# Reading a nanobody interface with ribonuclease VapC

The surface this nanobody covers on ribonuclease VapC, from Actinomycetes, is built mostly from helices and loops, with a small contribution from a strand. It mixes hydrophobic, polar and charged side chains. Every structure and binding effect described here is computed, and none is measured.

Target sequence: MTLIVDANVLVAVMNRKDKRHSEMQALLSARTDDFVVTPYVVAEVTYLLQKYAGAQAEIQFMEAVRDGVFREEFHPDDATRIIELMKQFASFPLGAADASVIAVAERLHVSDIATADQHFRAVRTAGLDYINVIP

Starting nanobody sequence: EVQLVESGGGLVQPGGSLRLSCAASGFNFGLHDMSWVRQAPGKGLEWIGRITFLGDTDYNPSLQSLVTISRDNSKNTLYLQMNSLRAEDTATYYCARNAGDDEELLDYWGQGTTVTVSS

Predicted complex (target, then binder):
Amino acid sequence: MTLIVDANVLVAVMNRKDKRHSEMQALLSARTDDFVVTPYVVAEVTYLLQKYAGAQAEIQFMEAVRDGVFREEFHPDDATRIIELMKQFASFPLGAADASVIAVAERLHVSDIATADQHFRAVRTAGLDYINVIP
Amino acid sequence: EVQLVESGGGLVQPGGSLRLSCAASGFNFGLHDMSWVRQAPGKGLEWIGRITFLGDTDYNPSLQSLVTISRDNSKNTLYLQMNSLRAEDTATYYCARNAGDDEELLDYWGQGTTVTVSS
Repeated sequence: MTLIVDANVLVAVMNRKDKRHSEMQALLSARTDDFVVTPYVVAEVTYLLQKYAGAQAEIQFMEAVRDGVFREEFHPDDATRIIELMKQFASFPLGAADASVIAVAERLHVSDIATADQHFRAVRTAGLDYINVIP
Repeated sequence: EVQLVESGGGLVQPGGSLRLSCAASGFNFGLHDMSWVRQAPGKGLEWIGRITFLGDTDYNPSLQSLVTISRDNSKNTLYLQMNSLRAEDTATYYCARNAGDDEELLDYWGQGTTVTVSS
């Protein structure tokens, strides 16, 4: 099974000082899914970890990506769908990283998204029957 | 199915070294903390140490100078390096998975590998 993982979950998992660290580690470690991240999410996570947790946490995250703990999923055509989603949800707004999560979920036919952002519950898209926000 | 398979045990002379391995499958190894535990013949379980999924280690103070725990998340493998072995280190050595966020609870165990330290 496949789970798309948003940046806020990953930051919490990789930063021991995050107040949600234990919760998010438990959330992901209890699953046997293939964890998928987008390059946009990777870039956002690395920025946030460097800023708030330090270079060690940033390196550890990139090692996890290298080691296949998080599989980076990219398709050159995703940008078209990302732009459409950003325009559709401009009042939100829906940022490019969040839009990339939805675009990849649509392309892979994955309904399960791990995110701490409750705003994902409000997203309705023609490309998925529903989004199952985890937790 | 969660599986933990230890290897690398055997006969070693006092003062020798061994490296034990634990091959993990059936769960997301890279997101779990892992522990080593041993049981000497006729004795209770003795916790050796833990390594977090982020690579931080915590050891039984009485064993700290003798052991090093490491992991390779790309190979789903946990390691125990033991040095300067003594007869009292003769035991069955178990790899175990820590449950979620409770570092004291070990929810899955391997079958163990036996180390015998004898001249």

Residues are numbered sequentially along each chain, without an antibody numbering scheme.

In the starting model, the binder's CDR1 loop lies across target Q25, L28, S29, F35 and V69. CDR2 meets target V13, M14, R16, H21, Q25 and Q60, while CDR3 touches target S22. Each trial modifies the running best, which is initially this starting design.

## Trial 1: L54I

L54I in CDR2 decreases predicted affinity and is not kept. Binder L54 rests against target M14 and R16 and makes a backbone hydrogen bond to target Q60. With isoleucine, the nanobody has no reliable modelled placement. The two side chains are equally large and both hydrophobic, so shape is the likely issue: isoleucine branches closer to the backbone.

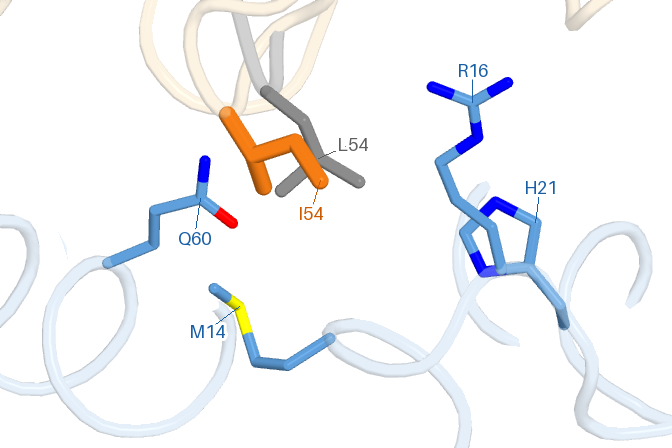
Binder L54I beside target M14, R16, H21 and Q60, with the old side chain gray, the new one orange and target residues blue. In every panel, a dashed line is a polar contact in that particular model; the discussion ignores those that don't recur across predictions.

## Trial 2: G26L, F53Q and L54Y

Together, G26L, F53Q and L54Y decrease predicted affinity sharply. In the running best, binder G26 only grazes target T32, binder F53 lies against target V13, H21 and Q25, and binder L54 covers target M14 and R16. The variant cannot be placed with confidence and is dropped. Losing the ring at 53 or crowding position 54 could each hurt, but their effects cannot be separated here.

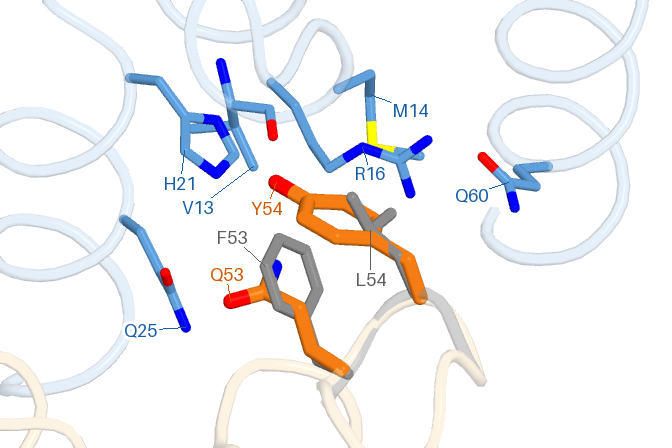
Binder L54Y and F53Q, laid onto the earlier pose, near target V13, M14, R16, H21, Q25 and Q60.

## Trial 3: G26A

Predicted affinity is essentially unchanged by G26A. The binder's glycine sits at the margin of the interface, by target T32, and alanine makes no lasting contact. An added methyl group seems to matter little in this part of CDR1. The starting design remains the running best.

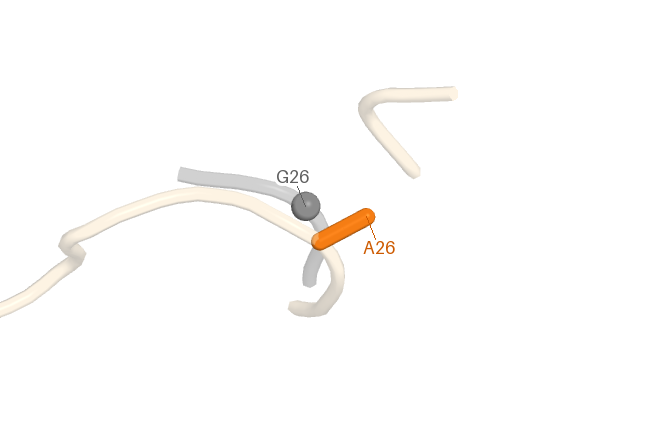
Binder G26A, with no target residue close enough to draw.

## Trial 4: N28L, H32T and D56W

Combining N28L, H32T and D56W brings a large decrease in predicted affinity, and the set is discarded. Beforehand, binder N28 leans on target F35, binder H32 hydrogen-bonds to the backbone of target S29, and binder D56 forms a salt bridge with target R16. No dependable pose remains afterwards. Tryptophan cannot supply that salt bridge, though any of the three mutations could contribute.

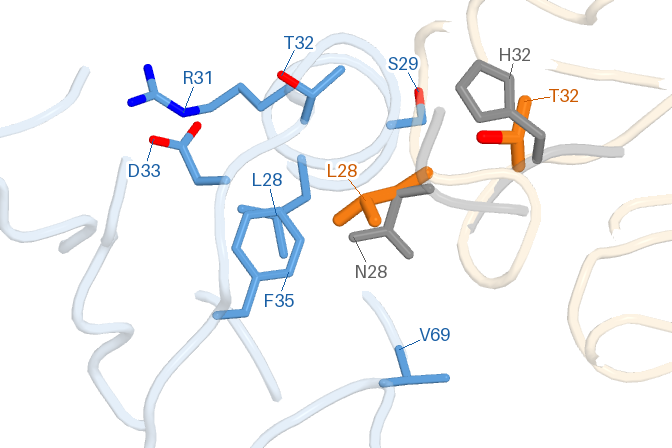
Binder N28L and H32T near target L28, S29, R31, D33 and F35.

## Trial 5: L31A

With L31A in CDR1, predicted affinity decreases steeply, so leucine stays. Binder L31 reaches target L28, S29, F35 and V69, a largely hydrophobic patch, and makes a backbone hydrogen bond to target Q25. The alanine variant's position is uncertain. Alanine offers the same backbone groups, which suggests that its lone methyl covers too little of the patch.

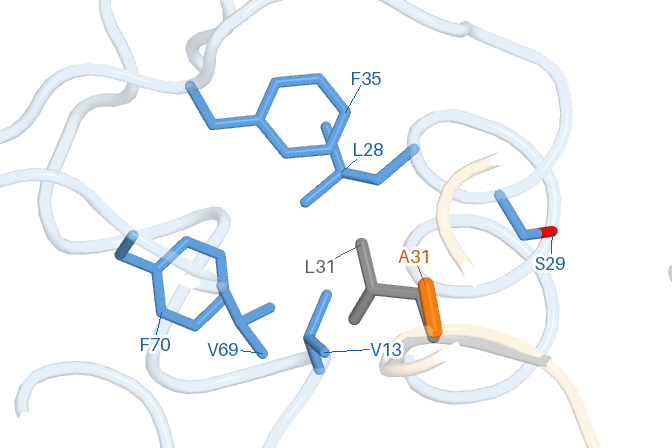
Binder L31A, superimposed on the earlier pose, among target L28, S29, F35 and V69.

## Trial 6: N28D

N28D greatly decreases predicted affinity and is set aside. Binder N28 sits against target F35, whereas the aspartate variant finds no convincing arrangement. The mutation nearly preserves shape but replaces a hydrogen-bond donor with a negative charge. That charge may be poorly suited to a site near an aromatic ring and target D33.

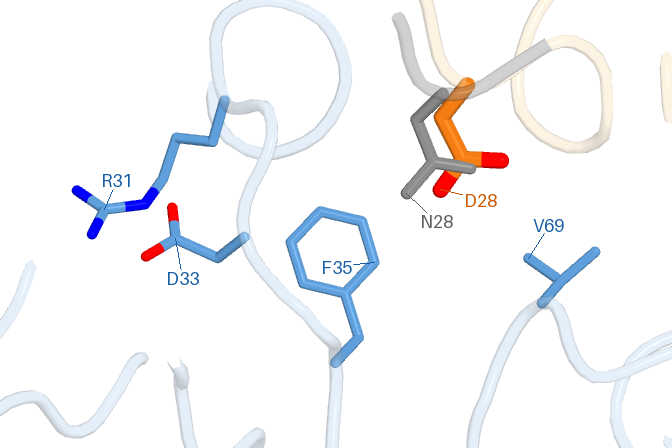
Binder N28D beside target R31, D33, F35 and V69.

## Trial 7: F53S

A large decrease in predicted affinity follows F53S, leaving the running best as it is. The ring of binder F53 spans target V13, H21 and Q25, and with serine the model cannot settle on a pose. A small polar side chain probably leaves bare the surface that the ring buries.

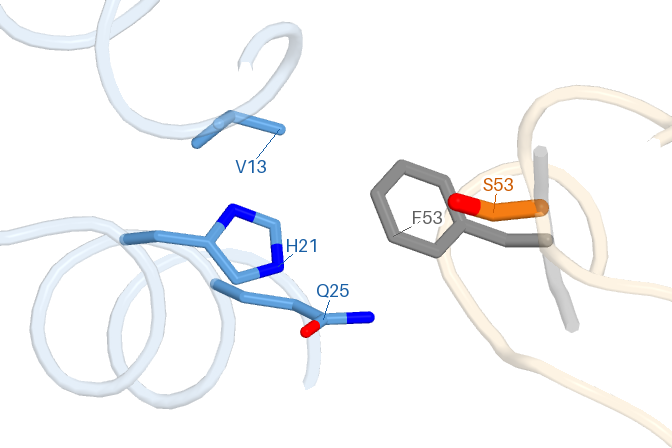
Binder F53S facing target V13, H21 and Q25.

## Trial 8: L31T, T52D and E103K

L31T, T52D and E103K together increase predicted affinity, and all three enter the running best. Binder positions 52 and 103 previously have no stable target contact. Now binder D52 forms a salt bridge with target R16, and binder K103 hydrogen-bonds to target Q25. Binder T31 covers less than leucine does but retains the contact with target F35 and the backbone hydrogen bond to target Q25.

Nearby contacts shift too. Binder N28 gains hydrogen bonds to the backbone of target R31 and D33, binder D56 settles against target R16, and binder H32 loses its hydrogen bond to target S29. The added polar contacts plausibly outweigh the losses, but no single mutation can take the credit.

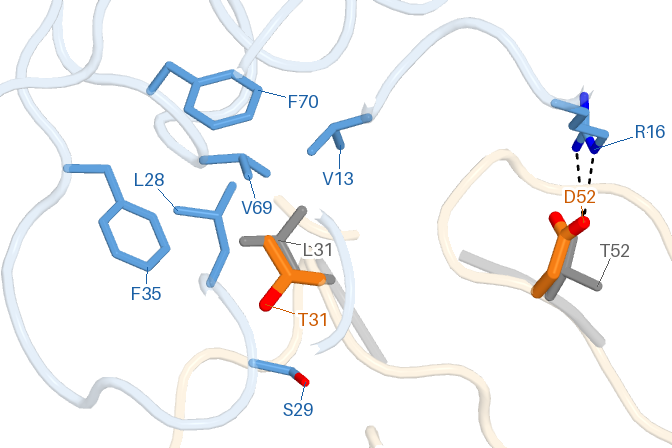
Binder L31T and T52D with target V13, R16, L28, S29, F35 and V69.

## Trial 9: G100P

Predicted affinity increases with G100P in CDR3, which is carried forward. Binder G100 merely brushes target A26 and S29, whereas proline nestles against both. Binder T31 also gains a hydrogen bond to target S29. Proline presents a nonpolar ring to this helix and restricts its own backbone, so it may help through both packing and a steadier loop.

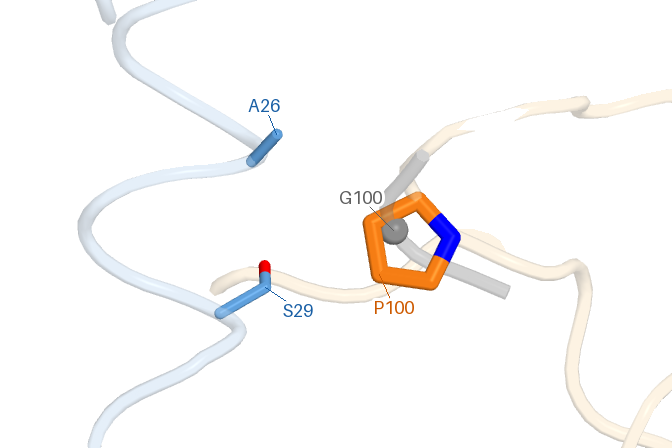
Binder G100P next to target A26 and S29.

## Trial 10: L54E

L54E decreases predicted affinity severely and is rejected. Binder L54 lies on target M14 and R16, and the glutamate variant has no trustworthy pose. An acid near arginine can look attractive, but this position seems to need nonpolar contact with the methionine and the arginine's carbon chain.

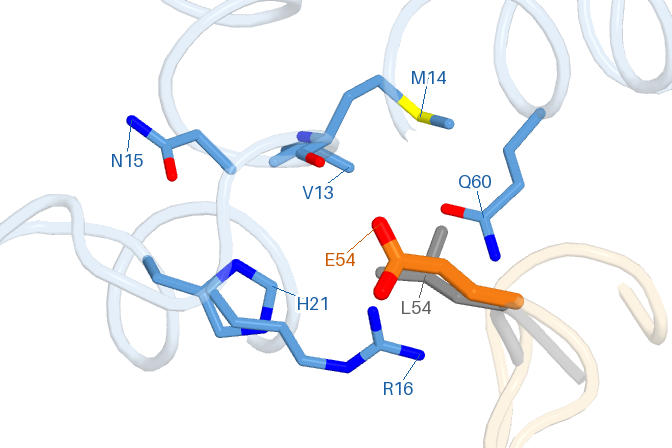
Binder L54E, placed on the earlier pose, near target M14, N15, R16 and Q60.

## Trial 11: F53E

With F53E, predicted affinity decreases greatly, and phenylalanine is retained. The binder ring's contacts with target V13, H21 and Q25 give way to an uncertain placement. Glutamate lacks a flat aromatic face, and burying its charge beside valine would probably be costly.

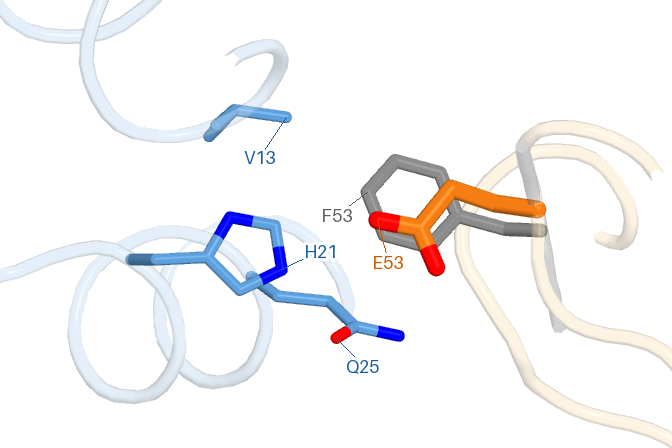
Binder F53E, overlaid on the earlier pose, beside target V13, H21 and Q25.

## Trial 12: P100D

P100D causes a steep decrease in predicted affinity, so proline stays. Binder P100 fits against target A26 and S29, while the aspartate variant cannot be positioned reliably. The mutation removes the ring, frees the backbone and puts a charge by small, uncharged target residues. Any of these could explain the result.

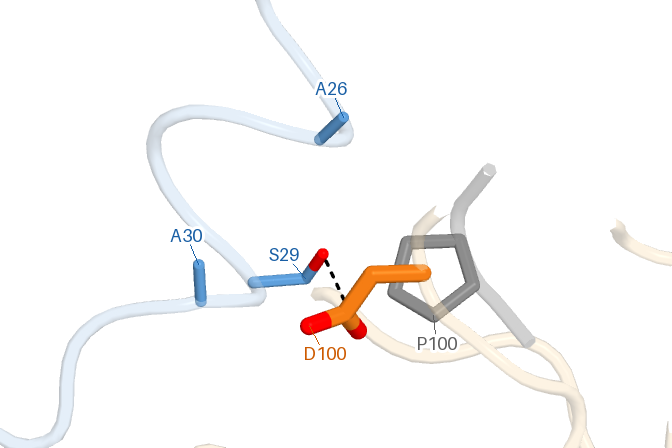
Binder P100D alongside target A26, S29 and A30.

## Trial 13: L54S

Predicted affinity decreases sharply with L54S, which is not adopted. No credible pose replaces the one in which binder L54 contacts target M14, R16 and Q60. Serine is probably too small and polar to cover that surface. Taken with isoleucine and glutamate, it suggests that both leucine's shape and its hydrophobicity matter.

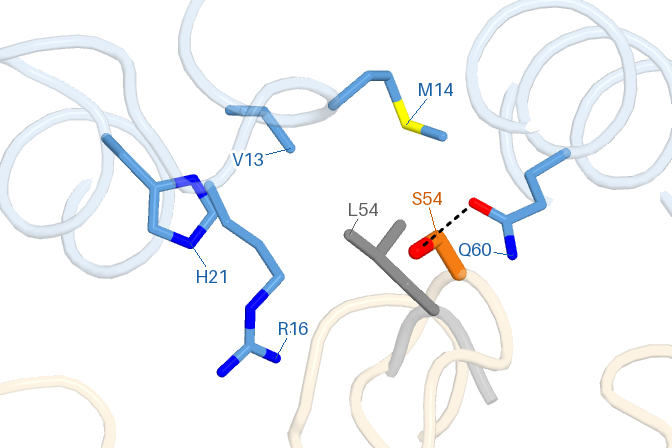
Binder L54S near target V13, M14, R16, H21 and Q60.

## Trial 14: D33E, D52W and F53E

The combination of D33E, D52W and F53E greatly decreases predicted affinity and is dropped. In the running best, binder D33 hydrogen-bonds to target Q25, binder D52 pairs with target R16, and binder F53 covers target V13, H21 and Q25. The variant's contacts cannot be assigned with confidence. F53E is already very damaging alone, so this trial says little about the other two mutations.

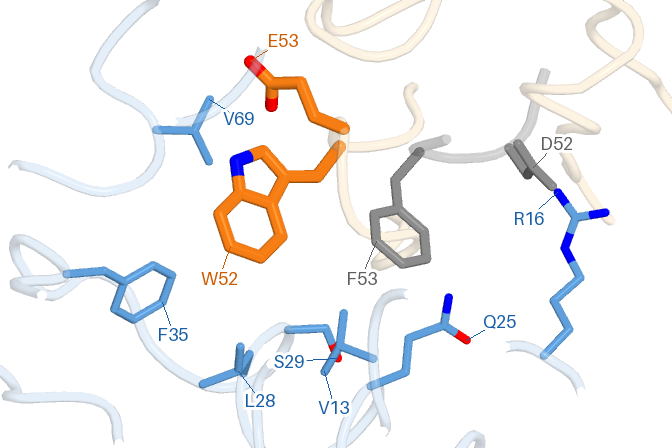
Binder F53E and D52W with target V13, R16, Q25, L28 and S29.

## Trial 15: F53Y

F53Y produces a large decrease in predicted affinity, and the running best stands. Tyrosine keeps the ring that binder F53 sets against target V13, H21 and Q25, yet no well-defined pose emerges. Its added hydroxyl may lack either room or a hydrogen-bond partner. An aromatic ring alone appears insufficient here.

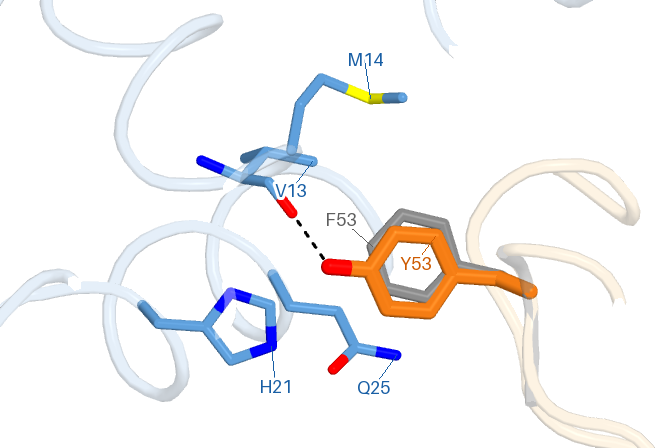
Binder F53Y beside target V13, M14, H21 and Q25.

## Trial 16: H32T

H32T increases predicted affinity and joins the running best. At this stage binder H32 simply rests on target S29, whereas threonine hydrogen-bonds to it. Binder T31 gains contact with target L28, and binder P100 with target A30. In exchange, binder T31 loses its hydrogen bonding to target S29, and binder N73 loses contact with target V69.

A compact hydroxyl-bearing side chain may let the loops sit better along the helix. H32T is also part of the unfavorable combination in trial 4, on an earlier background, which shows why a group's outcome cannot be assigned to each member.

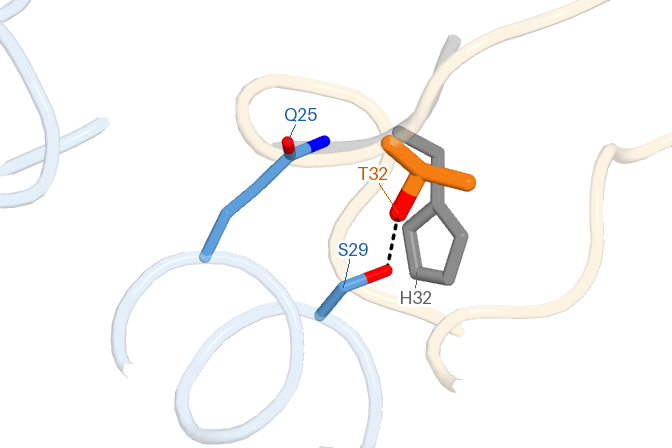
Binder H32T next to target Q25 and S29.

## Trial 17: G30R, T31S and T32V

Predicted affinity decreases greatly when G30R, T31S and T32V are combined, and none is kept. Before the change, binder G30 skims target V69, binder T31 touches target L28 and makes a backbone hydrogen bond to target Q25, and binder T32 hydrogen-bonds to target S29. The variant lacks a reliable placement. Arginine adds bulk and charge, serine removes a methyl group, and valine removes a hydroxyl, so several explanations remain open.

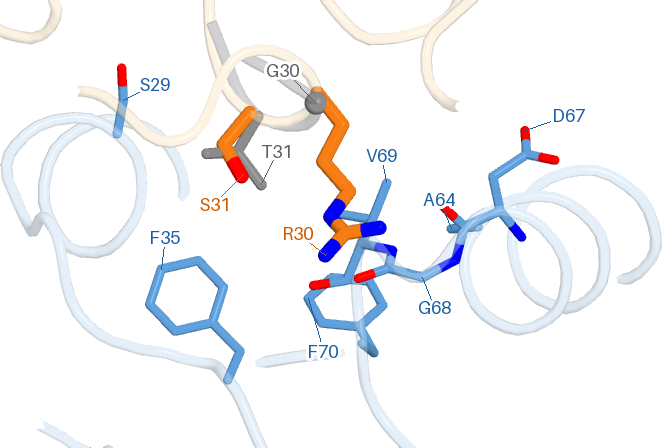
Binder T31S and G30R, laid onto the earlier pose, near target S29, F35, D67 and V69.

## The resulting design

The overall best carries L31T, H32T, T52D, G100P and E103K. Its predicted affinity is far higher than that of the starting design, and its interface is modelled with moderate confidence.

Final nanobody sequence: EVQLVESGGGLVQPGGSLRLSCAASGFNFGTTDMSWVRQAPGKGLEWIGRIDFLGDTDYNPSLQSLVTISRDNSKNTLYLQMNSLRAEDTATYYCARNAPDDKELLDYWGQGTTVTVSS

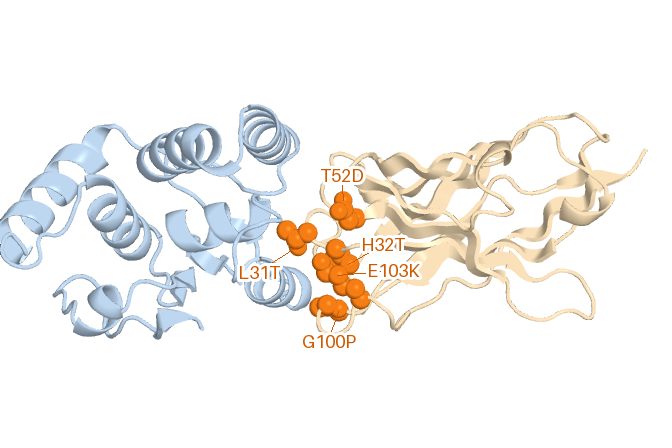
The whole final complex, with the target pale blue, the binder pale orange and side chains that differ from the start as orange spheres.

## What this target wants from a binder

In CDR2, the predictions favor phenylalanine at binder position 53, against target V13, H21 and Q25, and leucine at 54, against target M14 and R16. Beside them, the best model has binder aspartates at 52 and 56, both paired with target R16, although neither is tested alone.

In CDR1, they favor a neutral amide at binder position 28, where it can hydrogen-bond to the target backbone, and threonine at 32, facing target S29. Binder position 31 appears to need more bulk than alanine, with leucine and threonine each accommodated in its own background. In CDR3, proline is preferred at binder position 100, against the target helix. Binder D33 and K103 supply hydrogen bonds to target Q25, though their separate contributions are unknown.

The predictions argue against acids at binder positions 28, 53, 54 and 100, and against serine at 53 or 54. Even the conservative mutations F53Y and L54I decrease predicted affinity, so this part of VapC seems to select for exact shape as well as general chemistry.